# Editing a minibinder against cytochrome b5 reductase 4

The target was the FAD-binding FR-type domain of cytochrome b5 reductase 4 from Xenopus tropicalis.

Target sequence: LYYRKCRLASKTDINYNTKLFCVQLPQGCHLQVPVGHHIYLKMNISGVDIVKPYTPVASCLLPDAQYSTFCNKQCLYLMIKIYPNGSITPHLENLTVGDYISISNPQGTFSSF

Starting binder sequence: METTKERLRRVLAMADRHAPKFREHFERMIKRDGLEDGFTSEEFARYFLEFAEKNELYDDPPLLEHLFLQQIYEYYN

This is the structural model for those sequences.
């Protein structure tokens, strides 16, 4: 399980509690996330690493895929609901464009519960 | 003409509205098929399609399926 630091390229408010994040992989890195697979998102919060699974939105489901191919950097889109008392999502909401977050390689097993 | 953001908001609202019923359906199917220890994307897609047909959810099925899967992850983690 490997993490790469990805740059936040955009945050788009979808509704009152859900945002679409565009995170860019490092130059020259490519990541294929098969349908039904997920990645782990890691943030250090108050000295503790918090890790949560997310399934990137497939680029074919978004009409504007230019970020995924623009400037030779792959972009991953994460649709994330913000939970005010959540361990990670309030901190994701507070990121600014240009900040970094850690993204794992894809994992192919849907672990139950 | 509907923008991408408007489409995402509309489908997200549909997913939120049906999430409790979908979760109940998913749990029944997992138990029926003995998949409590894990399931494949093909199995999830089948469970989604059965639910969508039964509840007449024909608006943007691929995006709705994605949102249901993420909501399952959110609920159990």
């Amino acid at each position: 399980l490997y993490y790469r630091k990805c740059r936040l390229a955009s945050k788009t408010d979808i509704n009152y509690n859900t945002k679409l994040f565009c995170v860019q992989l490092p130059q020259g890195c490519h990541l294929q996330v098969p349908v039904g697979h997920h990645i782990y998102l890691k943030m250090n919060i108050s000295g503790v690493d918090i890790v949560k699974p997310y399934t990137p939105v497939a680029s074919c489901l978004l009409p504007d895929a230019q970020y995924s191919t623009f400037c030779n950097k792959q972009c991953l889109y994460l649709m994330i609901k913000i939970y005010p008392n959540g361990s990670i999502t309030p901190h994701l909401e507070n990121l600014t464009v240009g900040d970094y977050i850690s993204i794992s390689n894809p994992q192919g097993t849907f672990s139950s519960f | 003409m509907e923008t991408t953001k408007e489409r995402l908001r509309r489908v997200l609202a549909m997913a939120d509205r049906h999430a409790p019923k979908f979760r109940e359906h998913f749990e029944r199917m997992i138990k029926r098929d003995g998949l409590e220890d894990g399931f494949t994307s093909e199995e999830f897609a089948r469970y989604f399609l059965e639910f969508a047909e039964k509840n007449e959810l024909y608006d943007d099925p691929p995006l709705l399926e994605h949102l249901f899967l993420q909501q399952i992850y959110e609920y159990y983690n």

All structures and effects on binding described here were computed predictions, presumably reasonable guesses, and none was measured.

## Arg9Ile + Tyr76Trp

If Arg9Ile + Tyr76Trp was made, binding was likely to be poorer than for the starting design, the first incumbent. Arg9, in the binder's first helix, had hydrogen-bonded to the backbone of target Ile14, while Tyr76, in its third, had rested against target Phe113. An isoleucine side chain cannot donate that bond, and tryptophan needs more room. Either could have mattered, but the variant could not be placed reliably on the target.

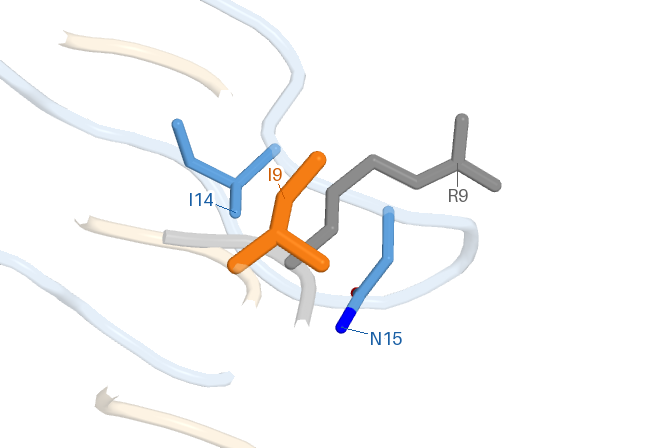
Arg9Ile near target Ile14 and Asn15, with the old side chain in gray, the new one in orange and target residues in blue. In every panel, a dashed line is a polar contact in that particular model; the text counts only contacts that most of the models share.

## Tyr73Ile

If the binder took on Tyr73Ile, its engagement was expected to be enhanced. In the third helix, Tyr73 had hydrogen-bonded to target His38 and leaned against both it and target Phe110. Isoleucine gave up the histidine, kept the phenylalanine and reached target Pro53, while binder Phe39 gained contact with target Phe113. A compact hydrophobic side chain apparently suited these nonpolar rings. This design became the incumbent.

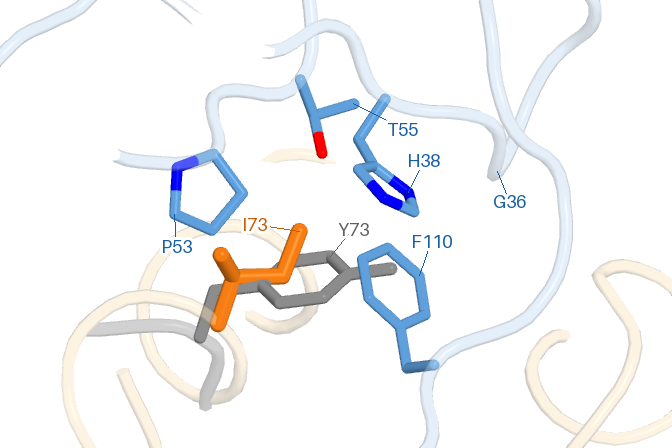
Tyr73Ile among target Gly36, His38, Pro53, Thr55 and Phe110.

## Leu8Ser

With Leu8Ser in place, the target was predicted to be engaged far worse than by the incumbent. Leu8, in the first helix, had nestled against target Ile14, Leu62 and Met79. The variant had no dependable pose, but small, polar serine probably left this greasy patch unfilled.

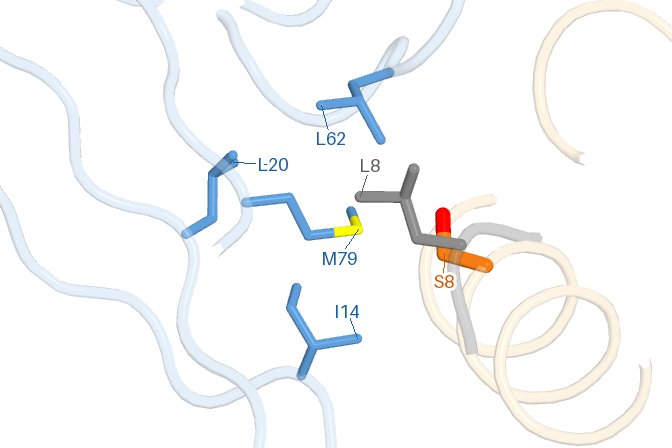
Leu8Ser beside target Ile14, Leu20, Leu62 and Met79.

## Arg9Tyr + Glu74Val

Making Arg9Tyr + Glu74Val was likely to leave binding far poorer. Binder Arg9 had lain against target Ile14 and bonded to its backbone, and Glu74, in the third helix, had hydrogen-bonded to target Tyr83. Valine cannot replace that polar link, and tyrosine lacks arginine's flexible reach. With both changed and the complex uncertain, the cost could not be apportioned.

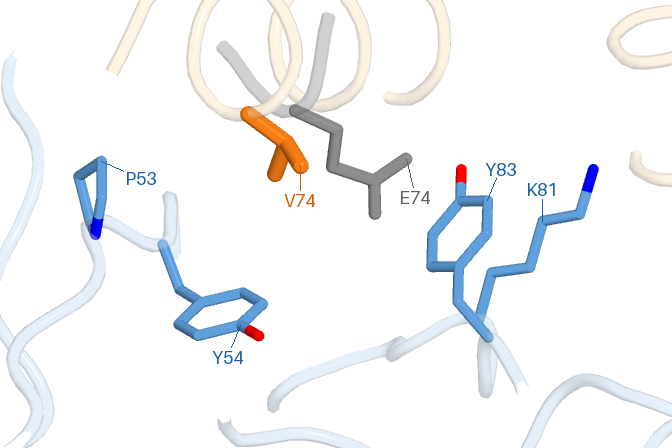
Glu74Val near target Pro53, Tyr54, Lys81 and Tyr83.

## Glu36Trp

If the binder took on Glu36Trp, its engagement was likely to be impaired. This loop glutamate had only grazed target Phe113, and no trustworthy arrangement emerged with tryptophan. The contacts did not explain the decline.

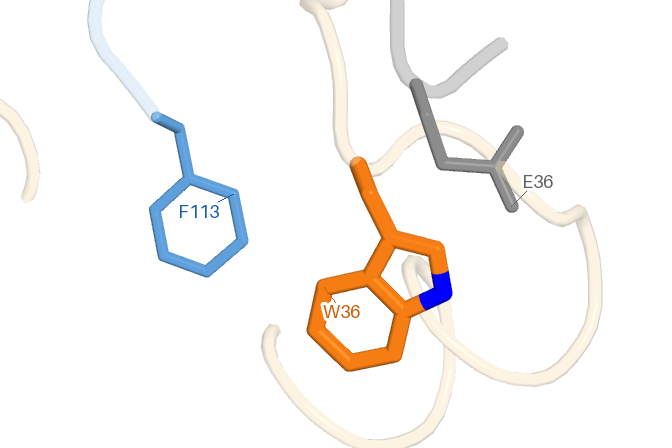
Glu36Trp beside target Phe113.

## Leu8Val + Gly38Ala

With Leu8Val + Gly38Ala in place, modelled engagement was far worse than the incumbent's, and the binder's placement was uncertain. Valine is hydrophobic but shorter than leucine, and may have fallen short of target Ile14, Leu62 and Met79. Binder Gly38 had skimmed target Thr109, Phe110 and Ser111 from a loop, where alanine might have restricted the backbone. Neither edit was tested alone.

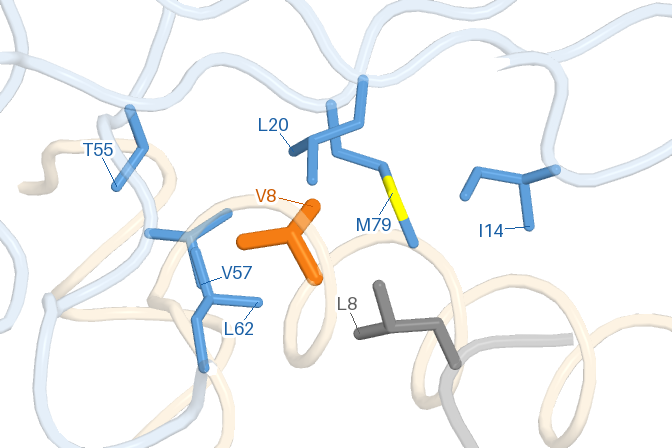
Leu8Val laid onto the earlier design's pose, with target Ile14, Leu20, Thr55, Val57, Leu62 and Met79.

## Ala45Arg + Glu74Asp

If Ala45Arg + Glu74Asp was made, binding was likely to be far better. In the second helix, Ala45 had lacked a steady partner, and arginine only brushed target Val35. Asp74 kept the hydrogen bond to target Tyr83 and also packed against it, although binder Leu69 lost contact with target Phe110. The shorter acid may have fitted more snugly, but the gain belonged to the pair. Both edits joined Tyr73Ile in the incumbent.

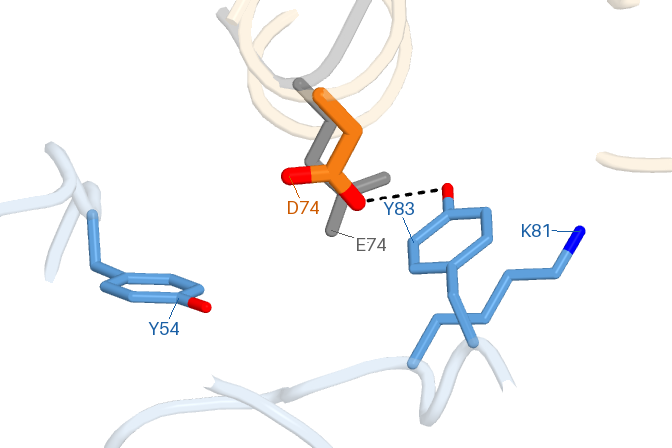
Glu74Asp near target Tyr54, Lys81 and Tyr83.

## Thr4His

Taking on Thr4His was expected to impair engagement. Thr4, early in the first helix, had hydrogen-bonded to target Asp64. Histidine lay against target Pro63 instead, and binder Leu69 regained target Phe110. These contacts apparently did not repay the loss of a hydroxyl paired with an acidic residue.

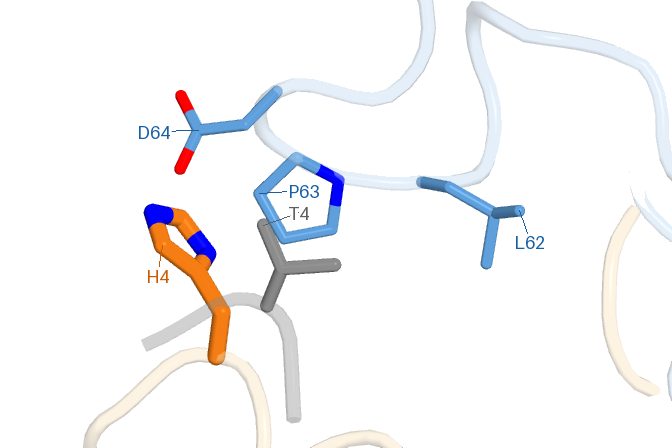
Thr4His beside target Leu62, Pro63 and Asp64.

## Leu12Tyr

With Leu12Tyr in place, predicted engagement fell far below the incumbent's. Leu12, in the first helix, had rested on target Thr18. Tyrosine kept that contact, added a hydrogen bond there and reached target Met79. Binder Thr4, Leu69 and Ile72 also picked up target Leu62, Phe110 and Phe113, respectively. These gains did not explain the outcome, though the bulky ring may have been costly to accommodate.

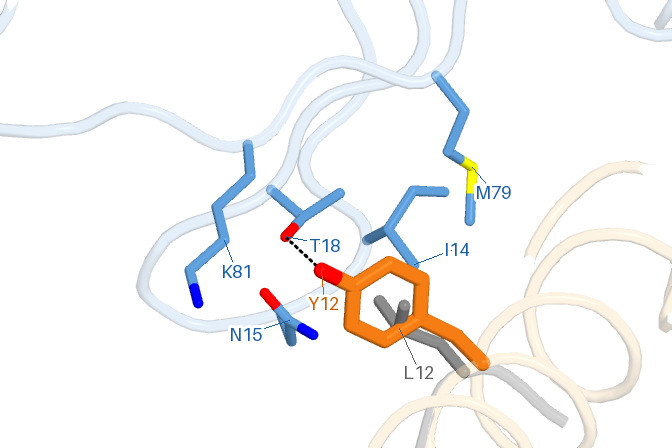
Leu12Tyr among target Ile14, Asn15, Thr18, Met79 and Lys81.

## Phe39Ile

If Phe39Ile was made, binding was likely to be far poorer. From a binder loop, Phe39 had pressed against target Phe110 and Phe113 and shared a backbone-to-backbone hydrogen bond with the former. Isoleucine yielded no reliable complex, suggesting that a hydrophobic side chain was not enough without the broad aromatic ring.

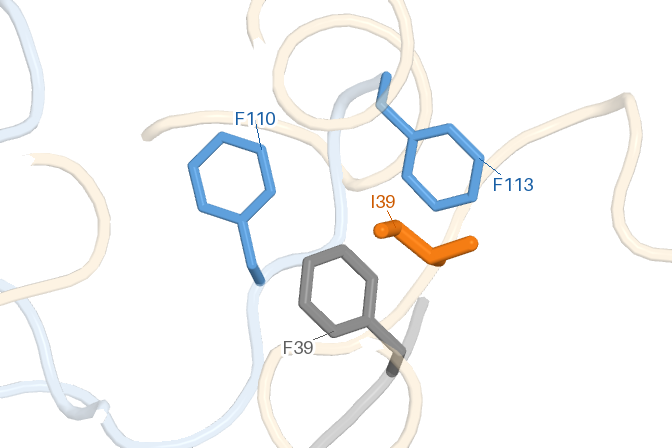
Phe39Ile laid onto the earlier design's pose, with target Phe110 and Phe113.

## Asp16Ser + Phe39Arg

If the binder took on Asp16Ser + Phe39Arg, its engagement was expected to be greatly impaired. Asp16, in the first helix, had scarcely met target Asn15, whereas Phe39 had engaged two target phenylalanines. The variant's position was unresolved. A charged residue plausibly suited that nonpolar patch poorly, although Asp16Ser could also have contributed.

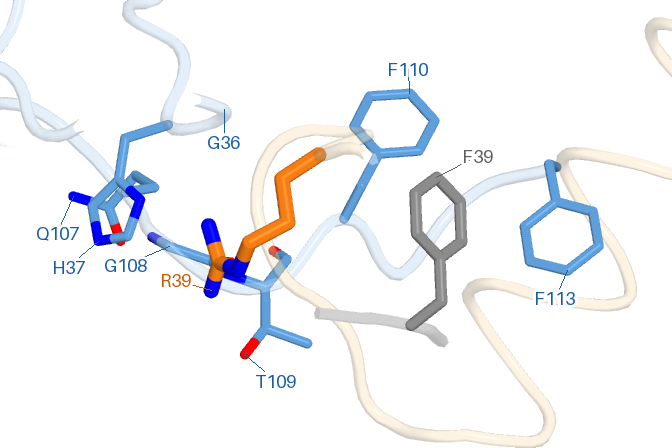
Phe39Arg laid onto the earlier design's pose, with target residues including Gly36, His37, Phe110 and Phe113.

## Leu8Ser + Leu69Met

With Leu8Ser + Leu69Met in place, computed engagement was far worse than the incumbent's. Ser8 retained target Ile14 but lost target Leu62. In the third helix, Leu69 had packed against target Gly36, whereas methionine only grazed it and target Thr55. Binder Thr4 gained contact with target Leu62 and a bond to the backbone of target Asp64. Since Leu8Ser had already been very damaging alone, this design said little about methionine.

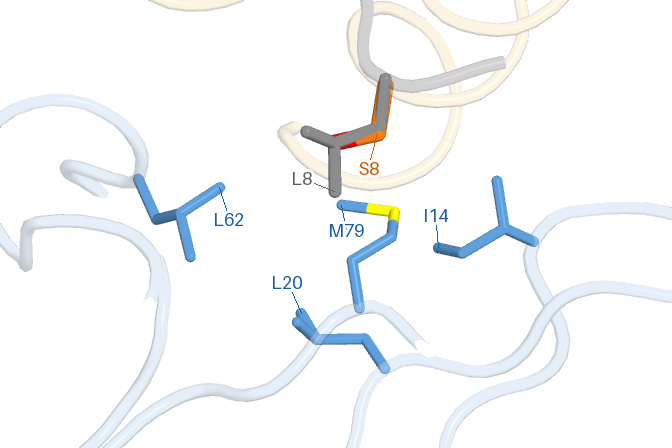
Leu8Ser with target Ile14, Leu20, Leu62 and Met79.

## Thr40Ser

Making Thr40Ser was likely to leave binding comparable. The loop threonine had lightly touched target Gly108 and Thr109, and serine brushed only the glycine. The missing methyl group seemed to matter little, and the incumbent kept threonine.

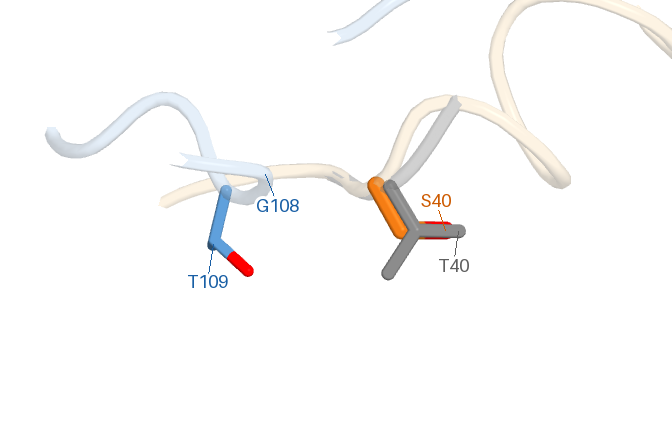
Thr40Ser beside target Gly108 and Thr109.

## Arg45Lys

If the binder took on Arg45Lys, its engagement was likely to be preserved. Lysine lost arginine's glancing contact with target Val35, while binder Leu69 regained target Phe110. Arginine itself thus seemed dispensable, although this swap did not test the positive charge. The incumbent kept Arg45.

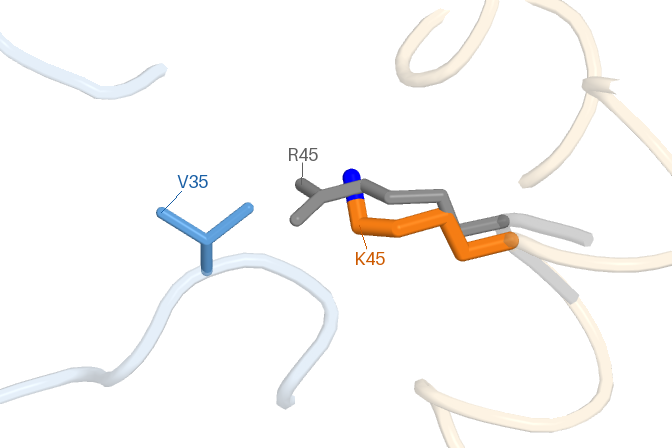
Arg45Lys near target Val35.

## Asp74Asn

With Asp74Asn in place, the target was predicted to be engaged far worse than by the incumbent. Aspartate's hydrogen bond and packing with target Tyr83 gave way to faint contact with target Tyr54 and Tyr83. The two side chains are similar in size, so the charged carboxylate, a stronger hydrogen-bond acceptor, was probably what mattered.

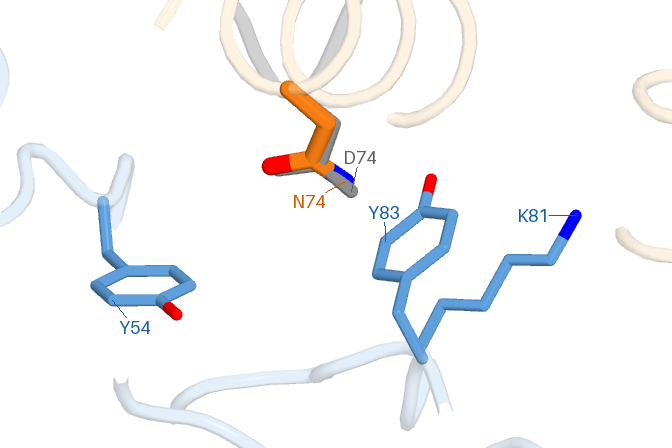
Asp74Asn near target Tyr54, Lys81 and Tyr83.

## Ser41Tyr

If Ser41Tyr was made, binding was likely to be better. Ser41, in the second helix, had sat against target Gly36. Tyrosine covered both it and target Val35, and binder Ile72 gained contact with target Phe113. The flat ring plausibly reached nonpolar surface that serine could not. This edit was carried forward.

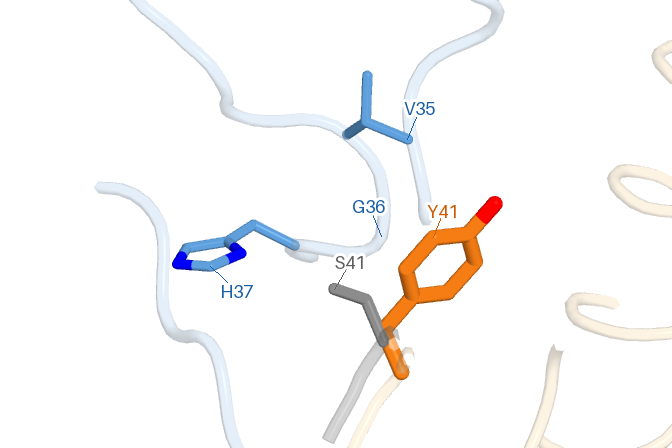
Ser41Tyr beside target Val35, Gly36 and His37.

## Ser41Tyr + Ala45Arg + Tyr73Ile + Glu74Asp

The best design overall combined these four edits. It had a confidently modelled interface and was predicted to bind far better than the start.

Final binder sequence: METTKERLRRVLAMADRHAPKFREHFERMIKRDGLEDGFTYEEFRRYFLEFAEKNELYDDPPLLEHLFLQQIIDYYN

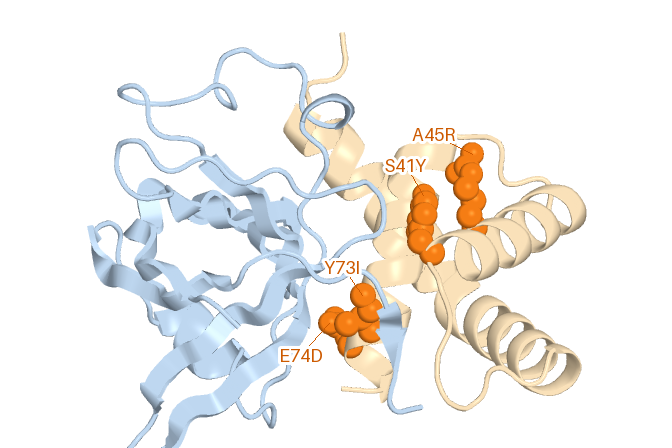
The whole final complex, with the target in pale blue, the binder in pale orange and side chains that differ from the start as orange spheres.

## What this target wanted from a binder

The predictions favored leucine at binder position 8, against target Ile14, Leu62 and Met79, and phenylalanine at 39, against target Phe110 and Phe113. They also favored isoleucine at 73 beside target Pro53 and Phe110, tyrosine at 41 over target Val35 and Gly36, and an acid at 74, aspartate in the best design, bonded to target Tyr83. Binder Lys5, Arg7 and Gln70 supplied hydrogen bonds to the target backbone but were never varied. Positions 40 and 45 tolerated conservative swaps.

The predictions disfavored shrinking binder Leu8, removing the ring of Phe39 or neutralizing Asp74. They also weighed against the larger rings tried in place of binder Thr4, Leu12 and Glu36, even where a ring added contacts.